# A nanobody against ribonuclease VapC

The target is ribonuclease VapC from an unclassified Curtobacterium.

Target sequence: MITLDANVMIARFDHHDASHERAVDVLDHHEWEEYLTSAVTLAEALVHPARISAVTKALRDLESLNILVVPVEDDDPVGIAALCARHQLQTPDAVVLHTAITTSDALVTFDTRLARAARAAGFPVIERAPGEPDWGPLIAA

Starting nanobody, numbered sequentially along the chain: QVQLVESGGGLVQAGGSLRLSCAASGSSSRILRMGWYRQAPGKQRELVAAIIDNGNIRYADSVKGRFTLSRDNAKNTVYLQMNSLKPEDTAVYYCNVITSRRYWGQGTQVTVSS

Backbone model:
Amino acid sequence: MITLDANVMIARFDHHDASHERAVDVLDHHEWEEYLTSAVTLAEALVHPARISAVTKALRDLESLNILVVPVEDDDPVGIAALCARHQLQTPDAVVLHTAITTSDALVTFDTRLARAARAAGFPVIERAPGEPDWGPLIAA
Amino acid sequence: QVQLVESGGGLVQAGGSLRLSCAASGSSSRILRMGWYRQAPGKQRELVAAIIDNGNIRYADSVKGRFTLSRDNAKNTVYLQMNSLKPEDTAVYYCNVITSRRYWGQGTQVTVSS
């Protein structure tokens, strides 16, 4: 199971996105994985579609990937806040990282700051194809 | 706090059948997904079959046509009917449940003798 960041989902379905081919390549390499995201992360990915009245199309595109949407529950806020504090993350980035840690084997993101935070937390991150998760300082130590 | 109770594993001859069950209890959150993974010695854990809350079912290619996943929503229980078992199906089978978190069962051994 792998958790997808908003920038991965956006880039996958926007062929004008600078990371479009990167998103296609990484997801094709991991085609046998099950995909997850946070409900908050999905909302992030839908902001631009909402501005241009294209939410229905965006949801159809995302449905084609069979992405499981994980809710934020009453027992998640403490863990999210700890990630914000420890890694100086904004709440949306901490939410998707928390979802990855609690549900998945790796996080997929194109955000270099979030990728660094995931590695610092000892959690595998996928930034590109062909990629194994970067095991970072936890393995090197 | 989800608790998973697995049953139905054992030893069977090639070509035989087994039925695994997994009952989930103690969830205050909606169950988004229930399914089975398996792990043979020295191998990575792999998906066998899963059902999501809309009723869609996914099977690994290696088990399609031989294994059937079903769900009893009243009991929060999934069943894996395993037919035409092969020695390569020998593994520990783990129940998996997703709510806002991922939960694993203790695992049940399935051994298929040739």

All the structures and outcomes here are model predictions, and none has been checked by experiment.

## CDR3 and its neighbors

The binder's Ser100, in CDR3, rests against the target's Glu73. What happens with phenylalanine in place of Ser100?

Prediction: The variant binds much worse, and the model finds no reliable way to seat it. A large nonpolar ring may be a poor neighbor for an acidic side chain. The starting design remains the parent sequence, on which each swap is made until a variant improves on it.

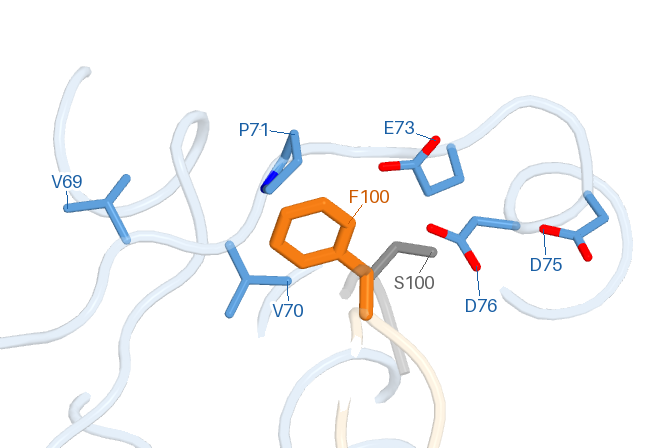
Phenylalanine in place of Ser100 near target Pro71, Glu73, Asp75 and Asp76, with the old side chain gray, the new one orange and target residues blue. Each close-up shows one of several predicted models, with close polar atoms joined by dashes; the description keeps to bonds found in a majority of the models.

The binder's Arg102 lies against target Met1, Thr103 and Ser104, hydrogen-bonds to the backbone of target residues 102 to 104, and forms a salt bridge with Asp105. How does glutamine in place of Arg102 fare?

Prediction: It binds worse. Glutamine keeps the contacts with Met1, Thr102 and Thr103 but loses Ser104 and Asp105, probably because it is shorter and uncharged. The binder keeps Arg102.

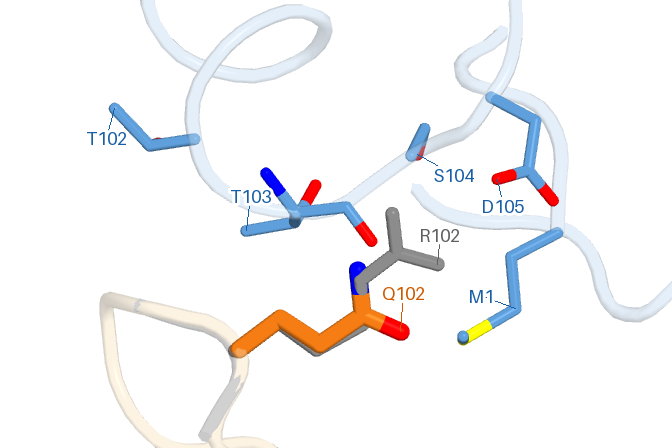
Glutamine in place of Arg102, with target Met1, Thr102, Thr103, Ser104 and Asp105.

Also in CDR3, Ile98 touches target Met1. What about aspartate in place of Ile98, together with glycine in place of Ser100, the neighbor of target Glu73?

Prediction: Binding is far worse, with no dependable bound arrangement. Aspartate puts a charge at a nonpolar contact and glycine may loosen the loop, but either swap could be responsible. Neither is kept.

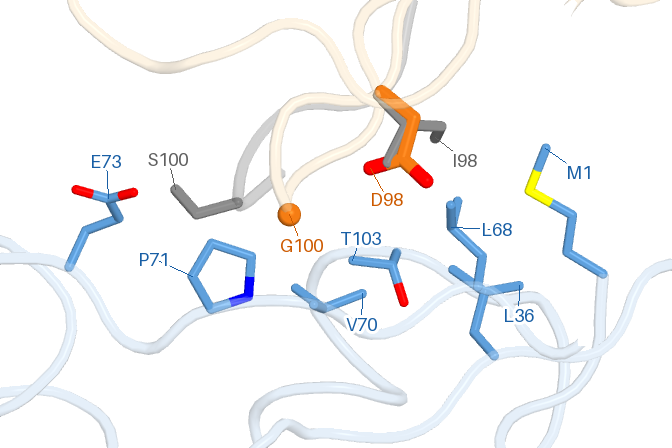
Aspartate in place of Ile98 and glycine in place of Ser100, laid onto the parent's pose near target Met1, Leu36, Val70 and Glu73.

Would leucine in place of Ser100, smaller than phenylalanine and not aromatic, suit the spot beside target Glu73?

Prediction: This variant also binds much worse and cannot be placed with confidence. Like phenylalanine, leucine adds bulk with no polar group, which may be the shared problem. Serine stays.

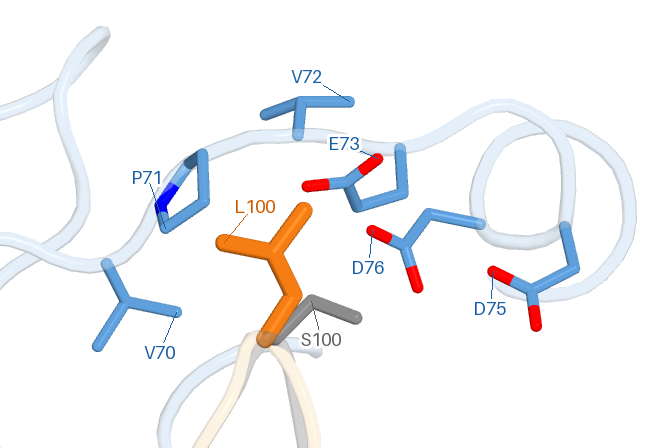
Leucine in place of Ser100, laid onto the parent's pose near target Pro71, Glu73, Asp75 and Asp76.

The binder's Ile52, in CDR2, has no lasting contact with the target, while Ile98 meets target Met1. What comes of threonine in place of Ile52 along with valine in place of Ile98?

Prediction: Binding is about the same. Thr52 touches target Leu68 and Val98 still reaches Met1, while the binder's framework Tyr37 loses its contacts with target Met1 and Glu34. Gains and losses may cancel, and the parent sequence is unchanged.

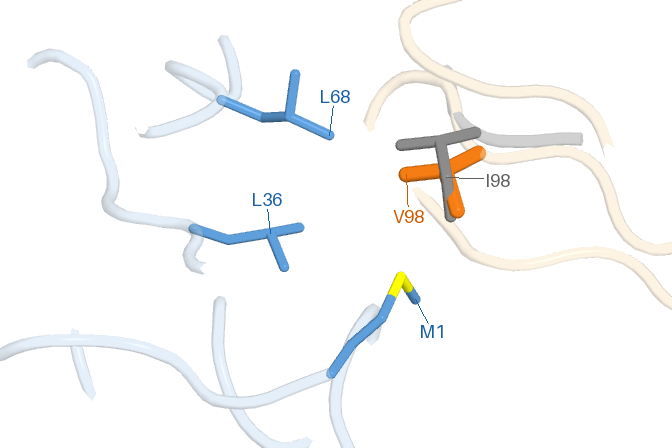
Valine in place of Ile98, with target Met1, Leu36 and Leu68.

Tyrosine is phenylalanine with a hydroxyl group. How does tyrosine in place of Ser100 do against target Glu73?

Prediction: It binds about as well as the parent sequence. The ring lies along target Pro71, Glu73, Asp75 and Asp76, and the residue hydrogen-bonds to Asp75. Size alone therefore seems not to explain the earlier results, and a polar group may offset the cost of bulk. With no gain, the swap is set aside.

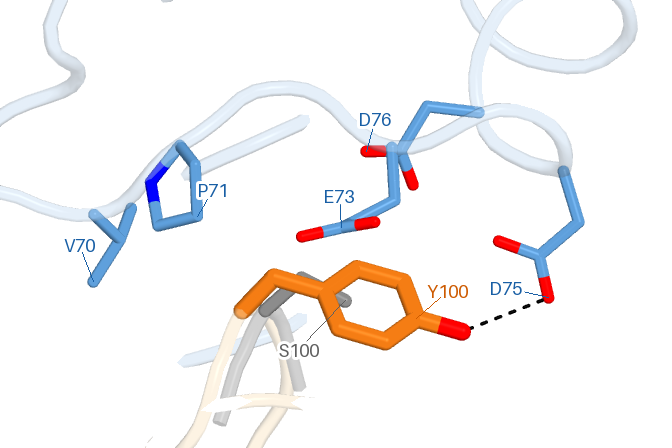
Tyrosine in place of Ser100, with target Pro71, Glu73, Asp75 and Asp76.

The binder's Arg101 forms salt bridges with target Asp75 and Asp76, hydrogen-bonds to the Asp75 backbone and leans on target Thr102. What does alanine in place of Arg101 do?

Prediction: There is little change in binding, although alanine only grazes target Thr102 and Thr103. The contacts do not explain this. Salt bridges can be worth little when water competes for both partners, which may apply here. Arg101 is retained.

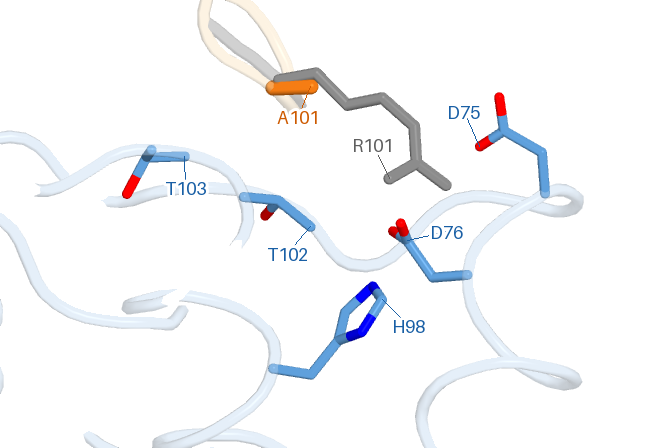
Alanine in place of Arg101, with target Asp75, Asp76, Thr102 and Thr103.

## Around the target's Glu34, Leu68 and Met1

Neither Ile52 nor Asn56 of the binder's CDR2 makes a steady contact with the target. What follows from histidine in place of Ile52 and tyrosine in place of Asn56?

Prediction: The variant binds better. His52 hydrogen-bonds to target Glu34 and sits against Leu68, while Tyr56 meets Asn66. Two idle positions now engage the target, which probably explains the gain, though the credit cannot be divided. Both swaps enter the parent sequence.

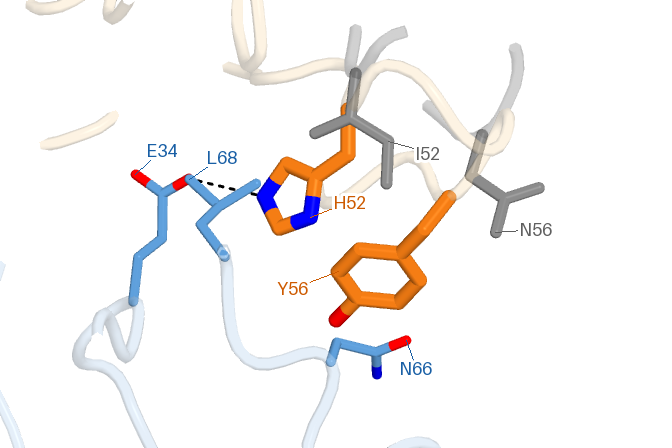
Histidine in place of Ile52 and tyrosine in place of Asn56, with target Glu34, Asn66 and Leu68.

This target is rich in acidic residues. How does lysine in place of Ile98, at the contact with target Met1, turn out?

Prediction: Much worse binding results, and no convincing complex forms in the model. Position 98 seems to occupy a nonpolar spot where a charge is costly, which would also fit the aspartate and valine variants. Isoleucine stays.

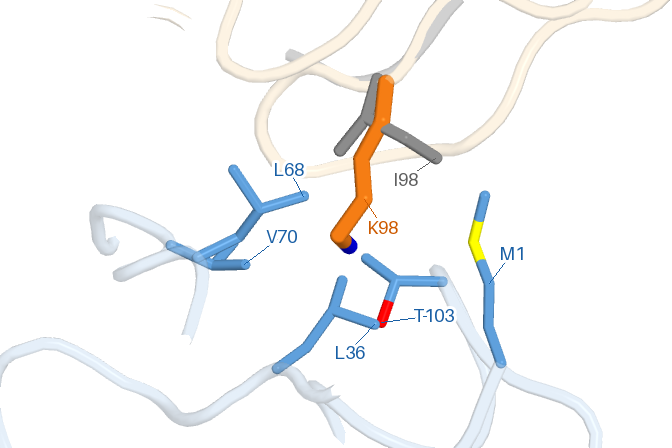
Lysine in place of Ile98, laid onto the parent's pose near target Met1, Leu36, Leu68 and Val70.

In CDR1, the binder's Arg33 touches target Met1 and Leu68 and forms a salt bridge with Glu34. What is the effect of methionine in place of Arg33?

Prediction: It binds better. Met33 keeps only the Leu68 contact, but the binder's Arg58 takes up a salt bridge with Glu34, His52 reaches target Asn66, and Arg102 gains contact with Met1. An uncharged side chain may suit Leu68 better while leaving Glu34 to another partner. Met33 joins the parent sequence.

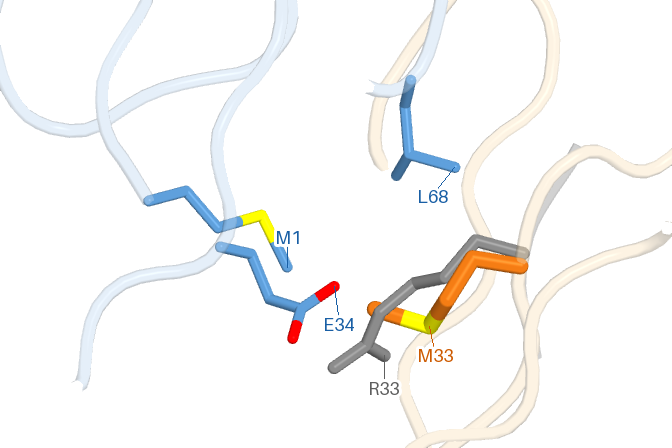
Methionine in place of Arg33, with target Met1, Glu34 and Leu68.

## The target's Glu73 patch and the CDR2 edge

Ser100 still rests on target Glu73, with Asp75 and Asp76 nearby. What does lysine in place of Ser100 make of these acids?

Prediction: The variant binds worse, even though lysine touches Glu73 and forms salt bridges with it and Asp75. Pulling a long, charged side chain out of water and holding it still may cost more than those pairs return. The swap is dropped.

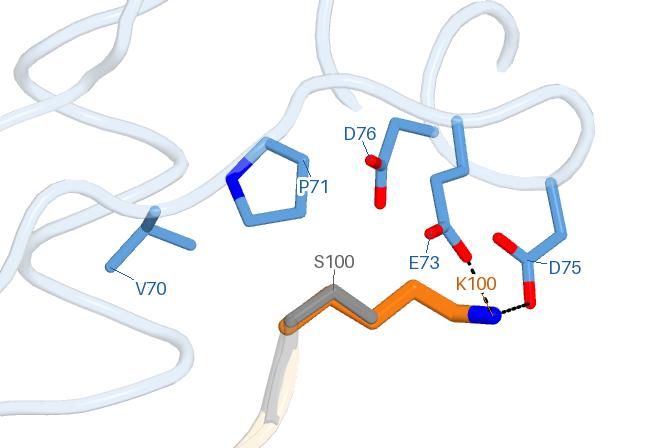
Lysine in place of Ser100, with target Glu73, Asp75 and Asp76.

The binder's His52 now hydrogen-bonds to target Glu34 and contacts Asn66 and Leu68. How does methionine in place of His52 compare?

Prediction: It binds far worse. Methionine keeps both packing contacts but loses the hydrogen bond, and the binder's Arg102 lets go of target Ser104 and the Thr103 backbone. The bond to Glu34 may help hold this version of the interface in register, so histidine remains.

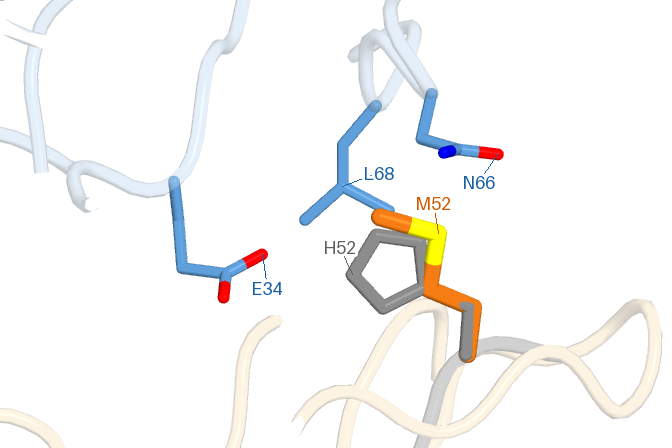
Methionine in place of His52, with target Glu34, Asn66 and Leu68.

Methionine is flexible and unbranched. What happens beside target Glu73 with methionine in place of Ser100?

Prediction: Binding is worse. Met100 touches Glu73, as serine does, and adds nothing else. Its flexibility may soften the penalty for a nonpolar group among acids, but the parent sequence keeps serine.

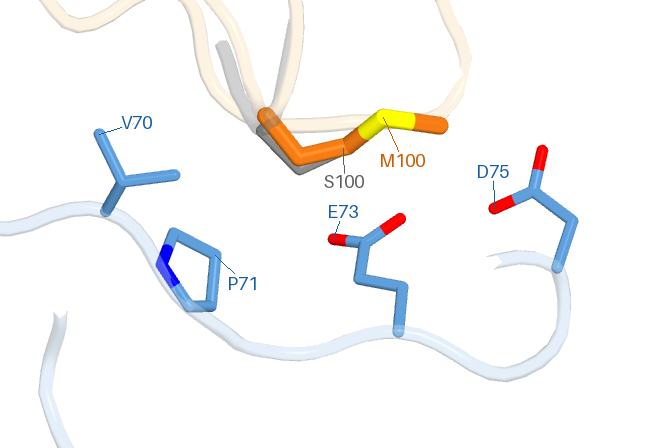
Methionine in place of Ser100, with target Pro71, Glu73 and Asp75.

And what of isoleucine in place of Ser100, which brings a side chain branched near the backbone to target Glu73?

Prediction: This one binds much worse, despite touching target Pro71 as well as Glu73. The extra contact presumably cannot make up for a stiff, greasy group beside carboxylates. It is not carried forward.

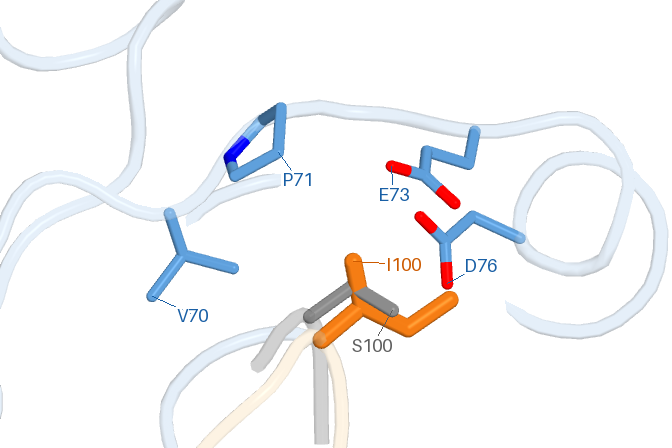
Isoleucine in place of Ser100, with target Pro71, Glu73 and Asp76.

Asparagine offers a short, neutral amide. How does asparagine in place of Ser100 fare at the same contact with target Glu73?

Prediction: The variant binds better. Asn100 stays against Glu73, hydrogen-bonds to Asp75 and Asp76, and bonds through its backbone to target Thr102, although the binder's Arg102 loses its bond to the Thr103 backbone. The amide seems to satisfy the acids without the bulk of tyrosine or the charge of lysine. Asn100 becomes part of the parent sequence.

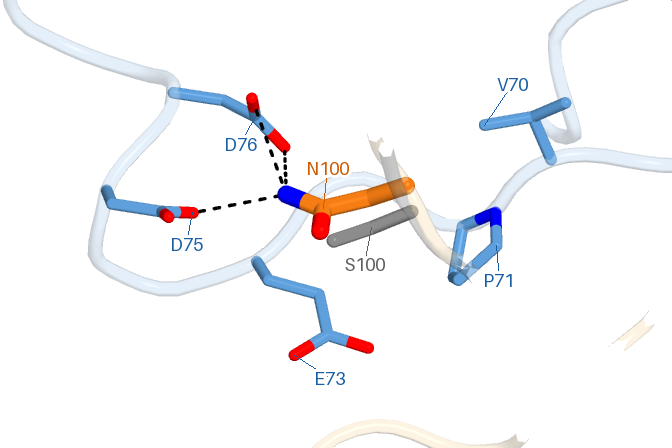
Asparagine in place of Ser100, with target Glu73, Asp75 and Asp76.

In CDR2, His52 contacts target Glu34, Asn66 and Leu68, and Tyr56 lies on Asn66. What happens with threonine in place of His52 and asparagine in place of Tyr56?

Prediction: The pair binds far worse. Thr52 touches only Leu68, and Asn56 hydrogen-bonds to Asn66. Position 52 again loses its bond to Glu34, as it does with methionine, though removing the tyrosine ring may contribute too. His52 and Tyr56 stay.

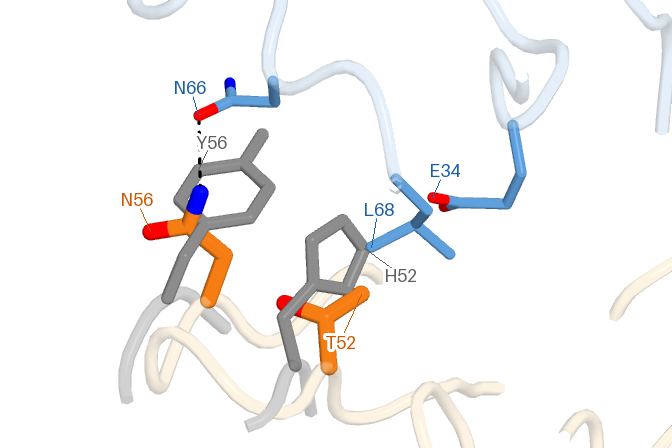
Threonine in place of His52 and asparagine in place of Tyr56, with target Glu34, Asn66 and Leu68.

## CDR1 at the target's Val70

The binder's Leu32 sits against target Val70. What does tyrosine in place of Leu32 change?

Prediction: Binding stays about level. Tyrosine keeps Val70 and reaches target Pro71, but the binder's Tyr37 and Arg102 lose contact with target Met1, and Asn100 loses its backbone bond to target Thr102. These and other shifts appear to balance out, and leucine is kept.

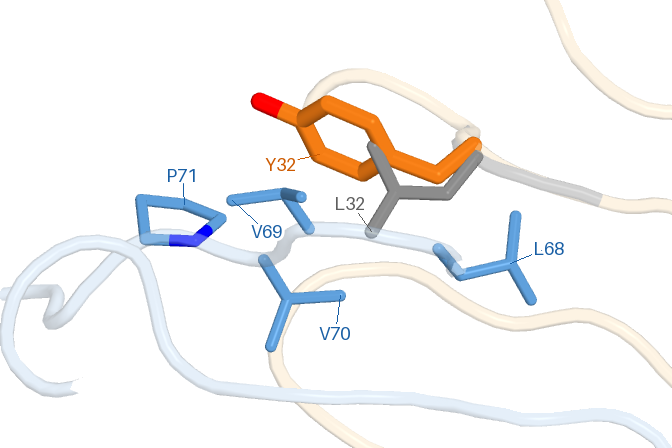
Tyrosine in place of Leu32, with target Val70 and Pro71.

## What this target wants from a binder

The best design carries Met33, His52, Tyr56 and Asn100. It is predicted to bind far better than the starting nanobody, with a confidently modelled interface.

Its sequence is: QVQLVESGGGLVQAGGSLRLSCAASGSSSRILMMGWYRQAPGKQRELVAAIHDNGYIRYADSVKGRFTLSRDNAKNTVYLQMNSLKPEDTAVYYCNVITNRRYWGQGTQVTVSS

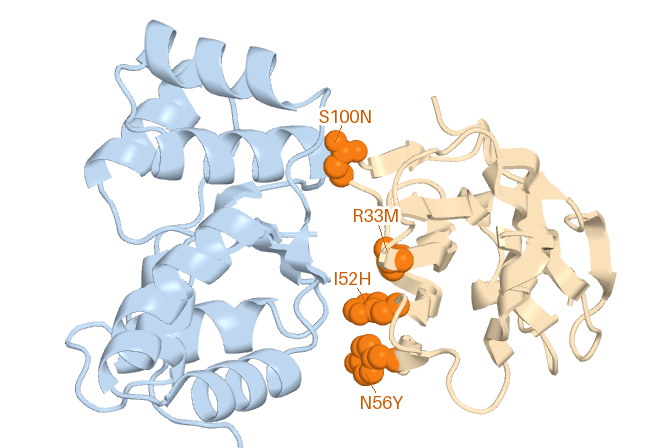
The whole final complex, with the target pale blue, the binder pale orange and the side chains that differ from the start as orange spheres.

The predictions favor nonpolar side chains against the target's Met1 and Leu68, supplied by the binder's Ile98 and Met33. Valine at 98 appears tolerable, whereas both variants with a charge there are predicted to bind much worse. Against target Val70, leucine and tyrosine at binder position 32 do about equally well.

Around these contacts, the predictions favor well-placed polar groups. His52 bonds to target Glu34, with Tyr56 alongside on Asn66 and the binder's Arg58 also pairing with Glu34. Arg102 reaches the target's backbone and Asp105, and glutamine is a poorer substitute. Position 100 does best with asparagine, a short, neutral hydrogen-bond donor facing target Asp75 and Asp76. Serine and tyrosine are tolerated there, while phenylalanine, leucine, isoleucine, methionine and lysine are best avoided.

The target's acidity is no reason to add positive charge everywhere. In the model, Arg101 can go with little effect, lysine at 100 binds worse despite its salt bridges, and methionine outdoes arginine at 33.